Researcher: The target is a response regulator receiver protein from Sphingomonas: MPGRSVRERVLLVDSQDESRRALQLLLQGCGMDVRAFSSAAAAMAETMLEQIRTLLIARQLSDGDAIELLRRLAARGWRGRAILIAGESHAELDDAARDAGFAGVVKKPVGRLELLGALAR

The starting nanobody is: QLQLVESGGGLVQAGGSMRLSCAASGFTISGSAGWHRQAPGKQRELVAKITAIGTTYDDSVKGRFTISRDNTKNTVYLQMNSLKVEDTAVYYCAAYHWGPDSVSKYWGQGTQVTVSS

Predicted structure:
């Protein structure tokens, strides 16, 4: 009985400080347990990967790109929902992201409704 | 300039093996990549795809074909084993490049694979 439900754990990776903080606050406001990192290397140090059901990864990171990070996490056995965070969202990007293994794309600046929609998929 | 170049096609006997290569020139393969084929009079169909999270195969080639990539050579491979006459087709490589401001899909010009009985 969830008088205190187990919170969904999210891995957030975004090298832009303002964007990362805003997304962390939005996700926490949605009841999520957020593990936020500013680089791919820092995210790869995550030790509780099996507890992470959702990845939010900024398209461009200071030390690589979202596709490479997704590949490395998947190679370590991660399974779940990956969402790409991008400065633009259009049909070509949406198609390419889905084809690469992302469940969806959210456009910066990320609004609450857009985020909830992406998390519901 | 910006292109995918397939190689490795040709004539092979049924039951034989062949490896196709697809090298990108002028850009880095950074998204998904895959192989499609088109037999005479038929539509182009997906054969195999490699993504960040795994590989996907058409049912007709599952267990016989293996897609792989070598990022240091900017190249995607298709290892084709236990070839059948029905595998005869032009094989096309396709790959995405994810740039900072854009994403583009590229196609190769194709390489003929002919499987004789």
């Amino acid at each position: 009985m969830p008088g205190r439900s187990v919170r969904e754990r999210v891995l957030l990776v975004d090298s832009q400080d303002e964007s990362r903080r805003a997304l962390q606050l939005l996700l926490q406001g949605c009841g999520m347990d957020v593990r936020a990192f500013s680089s791919a290397a820092a995210a790869m140090a995550e030790t509780m990967l099996e507890q992470i059901r959702t990845l939010l990864i900024a398209r461009q990171l200071s030390d690589g790109d979202a596709i490479e990070l997704l590949r490395r996490l998947a190679a370590r056995g991660w399974r779940g929902r990956a969402i790409l965070i991008a400065g633009e969202s259009h049909a070509e990007l949406d198609d390419a992201a889905r084809d690469a293994g992302f469940a969806g794309v959210v456009k910066k600046p990320v609004g609450r409704l857009e985020l909830l929609g992406a998390l519901a998929r | 300039q910006l292109q995918l170049v397939e190689s490795g096609g040709g004539l092979v006997q049924a039951g034989g093996s062949m490896r196709l290569s697809c090298a990108a020139s002028g850009f880095t393969i950074s998204g998904s990549a895959g192989w499609h084929r088109q037999a005479p009079g038929k539509q182009r169909e997906l054969v195999a795809k490699i993504t960040a999270i795994g590989t996907t195969y058409d049912d007709s080639v599952k267990g016989r074909f293996t897609i792989s990539r070598d990022n240091t050579k900017n190249t995607v491979y298709l290892q084709m084993n236990s070839l059948k006459v029905e595998d005869t087709a032009v094989y096309y490589c396709a790959a995405y490049h994810w740039g900072p401001d854009s994403v583009s899909k590229y196609w190769g010009q194709g390489t003929q694979v002919t499987v004789s009985s």

Modeller: None of these binders has been made or assayed; structures and binding effects alike are predictions.

Researcher: Numbering each chain sequentially, what does the binder substitution A52→L in CDR2 do to the interaction?

Modeller: Nothing notable; the predicted interaction holds, so the starting design remains our reference. Both residues rest against target L70 and R71 and form a backbone-to-backbone hydrogen bond with A100. Leucine adds packing with target I67 and A100, to no evident benefit.

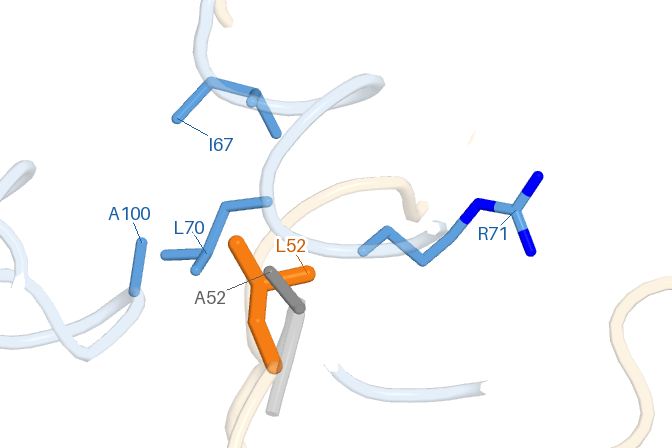
A52→L beside target I67, L70, R71 and A100, with the old side chain gray, the new one orange and target residues blue. Only one of the repeated predictions is pictured each time, with dashes for its possible hydrogen bonds; only those that persist from model to model count as bonds in the text.

Researcher: S32→K in CDR1 would impair recognition of the target. True or false?

Modeller: True, predicted recognition suffers greatly. Serine lies against target D99, which might seem a natural partner for lysine, but this candidate cannot be placed reliably, leaving the cause unclear.

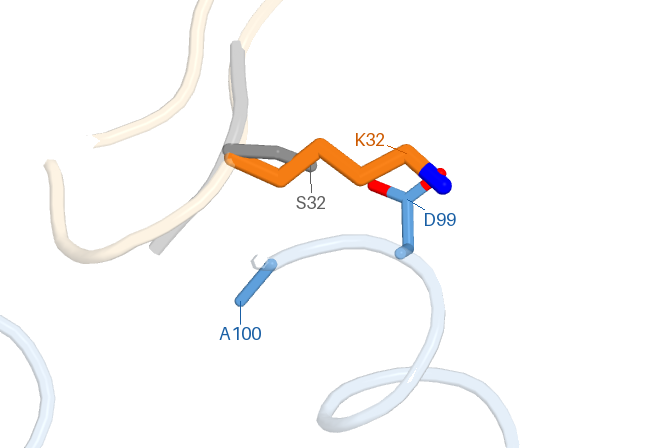
S32→K laid onto the earlier design's pose, near target D99 and A100.

Researcher: Would one anticipate W98→F in CDR3 to bind less well than the reference?

Modeller: Yes, weaker binding is anticipated. Tryptophan nestles among target R59, I67, L84, L93, A96 and A97. The smaller ring may underfill this mostly hydrophobic patch, though its modelled position is uncertain.

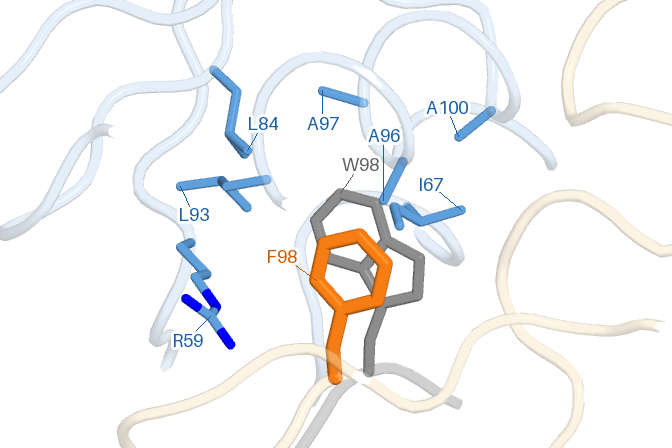
W98→F among target R59, I67, L84, L93, A96 and A97.

Researcher: Would you expect T51→N in CDR2 to loosen the binder's hold?

Modeller: No, it is predicted to tighten it, and this becomes the reference. Asparagine keeps threonine's contact with target A100 and adds a hydrogen bond to the backbone of D99, which probably explains the gain.

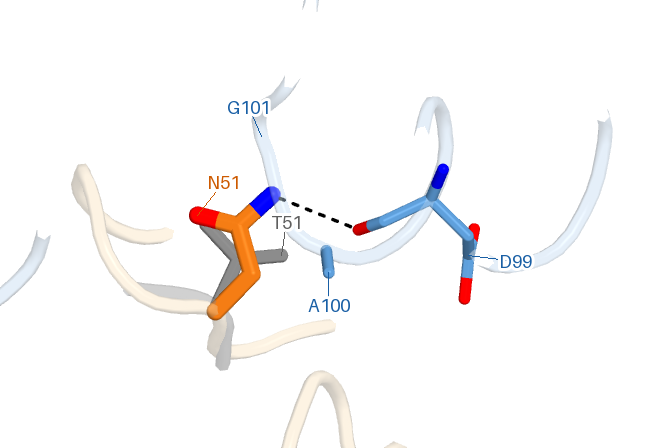
T51→N beside target D99, A100 and G101.

Researcher: I only have budget for candidates that improve binding. Does S32→R qualify?

Modeller: It doesn't; predicted binding drops sharply. In the reference, serine touches and hydrogen-bonds to target D99, whereas arginine yields no dependable arrangement. Together with lysine, this suggests long, positive side chains fit poorly here.

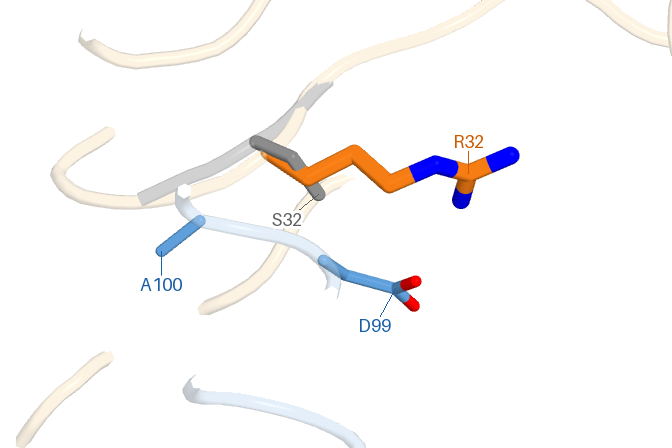
S32→R near target D99 and A100.

Researcher: Say what S30→Y in CDR1 does to the interaction.

Modeller: It tightens the modelled interaction and joins N51 in the reference. Serine only grazes target I67, while tyrosine brushes both D65 and I67. Its longer reach may help, but such faint contacts don't fully explain the improvement.

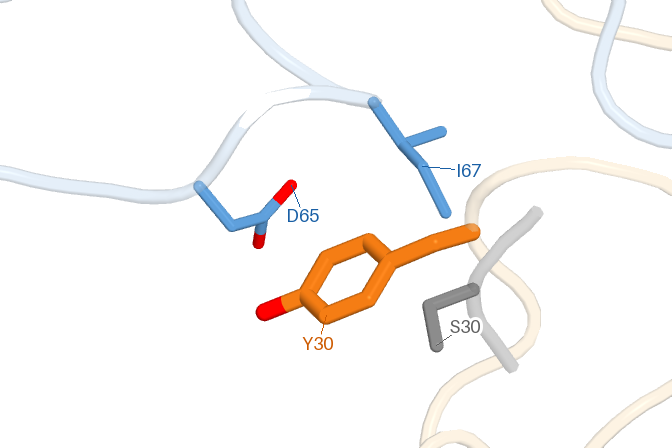
S30→Y beside target D65 and I67.

Researcher: True or false: N51→H would impair recognition.

Modeller: True, and the predicted loss is large. Histidine sits against target A100 and G101, and binder K49 gains packing with target D99, but asparagine's hydrogen bond to the D99 backbone disappears. The ring presumably cannot reproduce the amide's geometry.

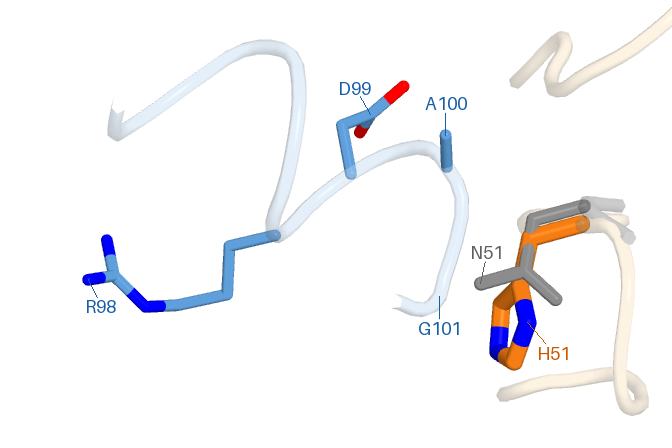
N51→H beside target R98, D99, A100 and G101.

Researcher: Would one anticipate weaker binding from Y96→I in CDR3?

Modeller: Yes, it is expected to bind less well than the reference. Isoleucine meets target A96 and D99 just as tyrosine does, and binder Y30 even gains a hydrogen bond to target D65 and contact with E68. The contacts don't account for this loss.

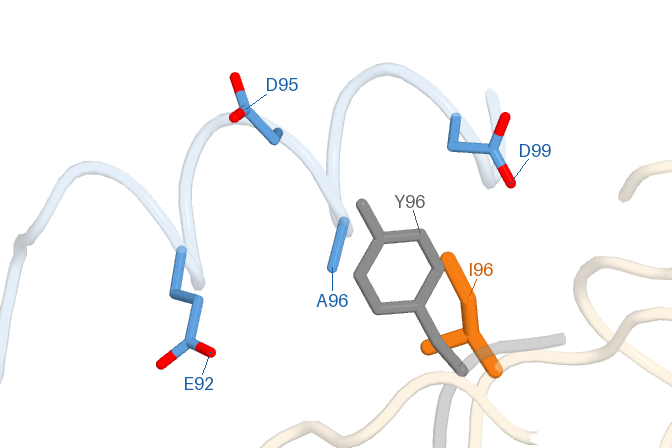
Y96→I near target E92, D95, A96 and D99.

Researcher: Would you expect Y96→S to loosen the hold?

Modeller: Yes, the computed hold loosens. Tyrosine's packing against target A96 and D99 gives way to no lasting contact at all. Serine retains a hydroxyl but is apparently too short to reach the helix.

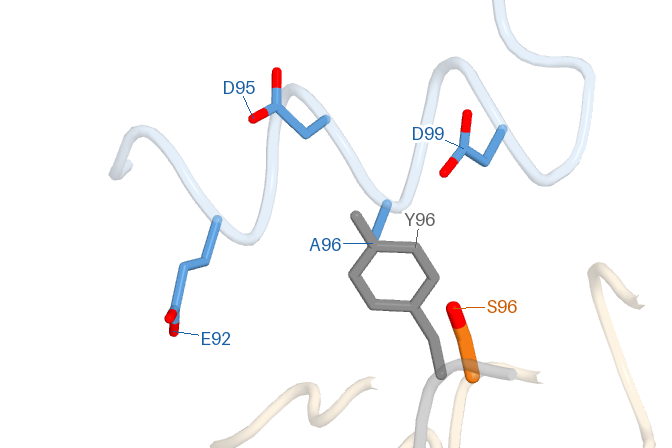
Y96→S near target E92, D95, A96 and D99.

Researcher: Does W98→L qualify for my budget?

Modeller: It doesn't; predicted binding falls steeply. Of tryptophan's partners, leucine keeps only target I67, and binder V103 also loses contact with target A96. As with phenylalanine, hydrophobicity alone seems insufficient without the broad indole ring.

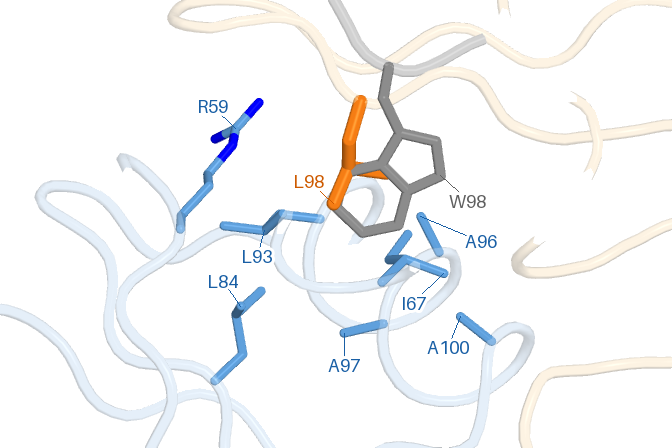
W98→L among target R59, I67, L84, L93, A96 and A97.

Researcher: What does S32→Y do to the interaction?

Modeller: It tightens the predicted interaction, so the reference now carries Y30, Y32 and N51. Like serine, tyrosine leans on target D99; the differences lie elsewhere. Binder Y30 gains hydrogen bonds to target D65 and the E68 backbone, binder Y96 gains one to target D99, and binder R69 is no longer near the like-charged target R71.

These changes may outweigh losing binder K49's salt bridge to target D99 and binder W98's contact with target L84. Bulk alone, then, is unlikely to explain the lysine and arginine results.

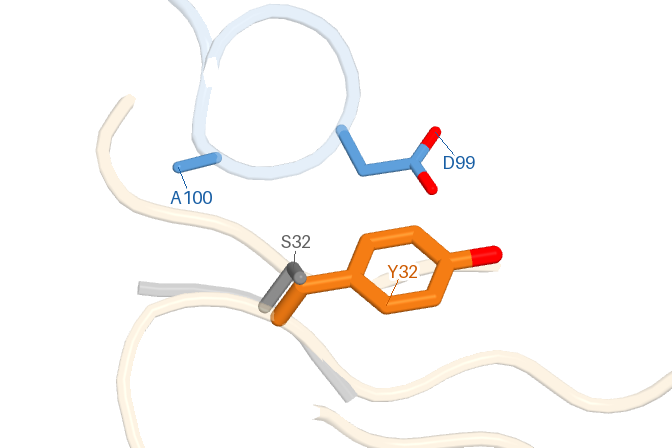
S32→Y near target D99 and A100.

Researcher: S104→R in CDR3 would impair recognition. True or false?

Modeller: False; predicted recognition stays steady, and the reference keeps serine. Arginine turns a glancing touch on target E92 into real packing, but no salt bridge appears despite the opposite charges.

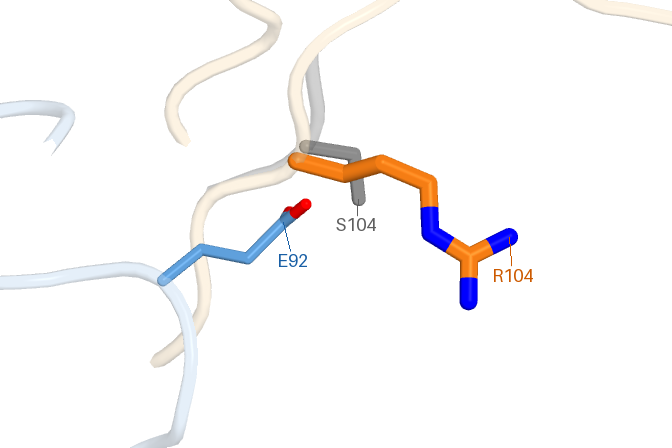
S104→R beside target E92.

Researcher: Would one anticipate G31→D in CDR1 to bind less well than the reference?

Modeller: Yes, weaker binding is anticipated. Glycine just skims target I67, D99 and A100, while aspartate presses on I67 and forms a salt bridge with R71. However, binder Y30 loses its bond to the target's E68 backbone, and binder R69 again approaches target R71. Those costs may exceed the bridge's worth.

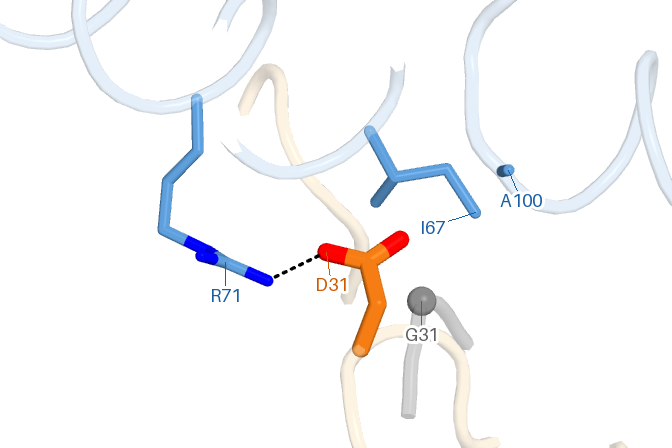
G31→D near target I67, R71 and A100.

Researcher: Would you expect N51→I to loosen the hold?

Modeller: Yes, the modelled hold loosens greatly. Isoleucine's side chain cannot hydrogen-bond to the backbone of target D99 and scarcely reaches D99, A100 or G101. Binder A52 also loses its backbone bond to target A100, and binder I53 its contact with target G101, suggesting that position 51 helps seat the loop.

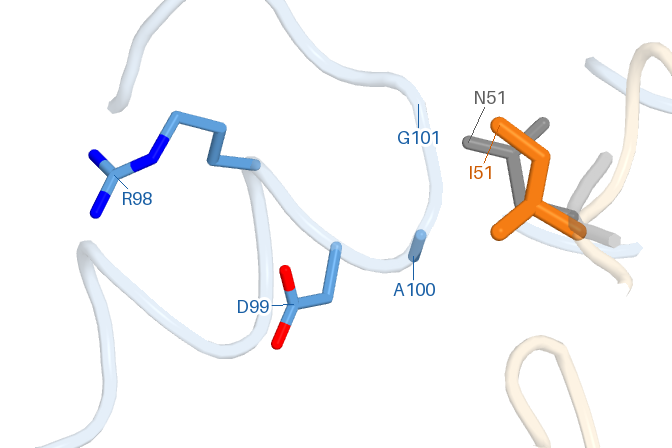
N51→I beside target R98, D99, A100 and G101.

Researcher: Does K105→Y in CDR3 earn a place in my budget?

Modeller: It doesn't; computed binding goes down. The backbone hydrogen bond to target E92 survives, and binder W98 gains contact with target A97, but lysine's salt bridge to target D99 is gone. Losing that charge pair is the likely cause.

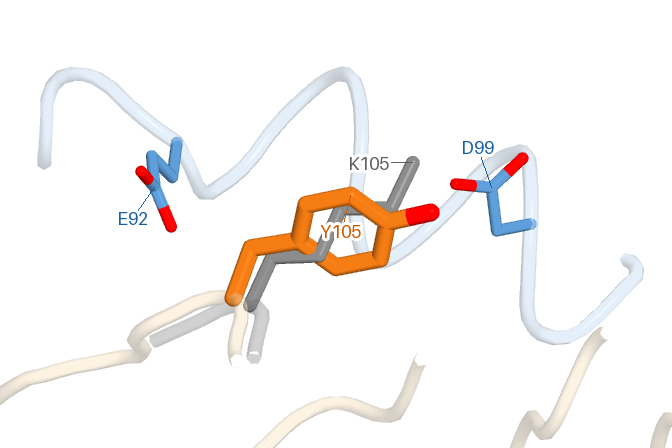
K105→Y near target E92 and D99.

Researcher: Say what Y96→K does to the interaction.

Modeller: It loosens the predicted interaction severely. Tyrosine lies against target A96 and D99 and hydrogen-bonds to the latter, while the lysine candidate has no trustworthy placement to inspect. Taken with isoleucine and serine, it suggests this site prefers a rigid ring with a polar tip.

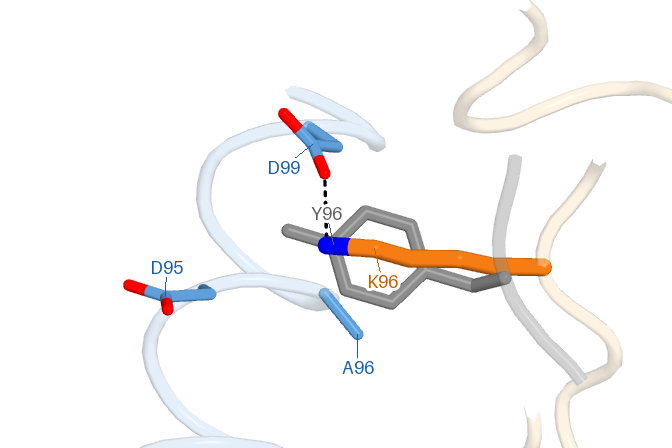
Y96→K near target D95, A96 and D99.

Researcher: Which design comes out best overall?

Modeller: The one combining S30→Y, S32→Y and T51→N, which has a confidently modelled interface and is predicted to bind far better than the start. Its sequence is: QLQLVESGGGLVQAGGSMRLSCAASGFTIYGYAGWHRQAPGKQRELVAKINAIGTTYDDSVKGRFTISRDNTKNTVYLQMNSLKVEDTAVYYCAAYHWGPDSVSKYWGQGTQVTVSS

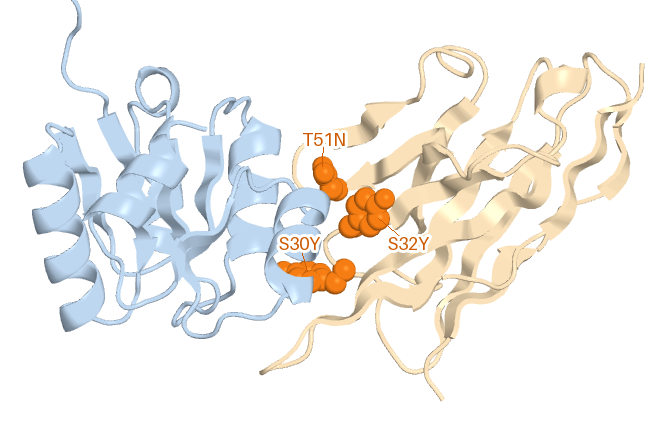
The whole final complex, with the target pale blue, the binder pale orange and the side chains from S30→Y, S32→Y and T51→N as orange spheres.

Researcher: So what does this target want from a binder?

Modeller: The predictions favor a large aromatic anchor beside well-placed polar contacts. Binder W98 covers target R59, I67, L93 and A96, with binder V103 alongside. Around target D99, they favor the binder's tyrosines at 32 and 96, a positive charge at 105, and asparagine at 51 to bond with the backbone. Binder A52 and I53 supply nonpolar contact with target L70, while tyrosine at binder position 30 reaches target D65 and E68.

They disfavor shrinking the binder's W98, replacing Y96 or K105, putting histidine or isoleucine at 51, and putting aspartate at 31. Nor is a nearby opposite charge enough: lysine or arginine at 32 and lysine at 96 all replace neighbors of target D99, yet each is predicted to weaken binding greatly.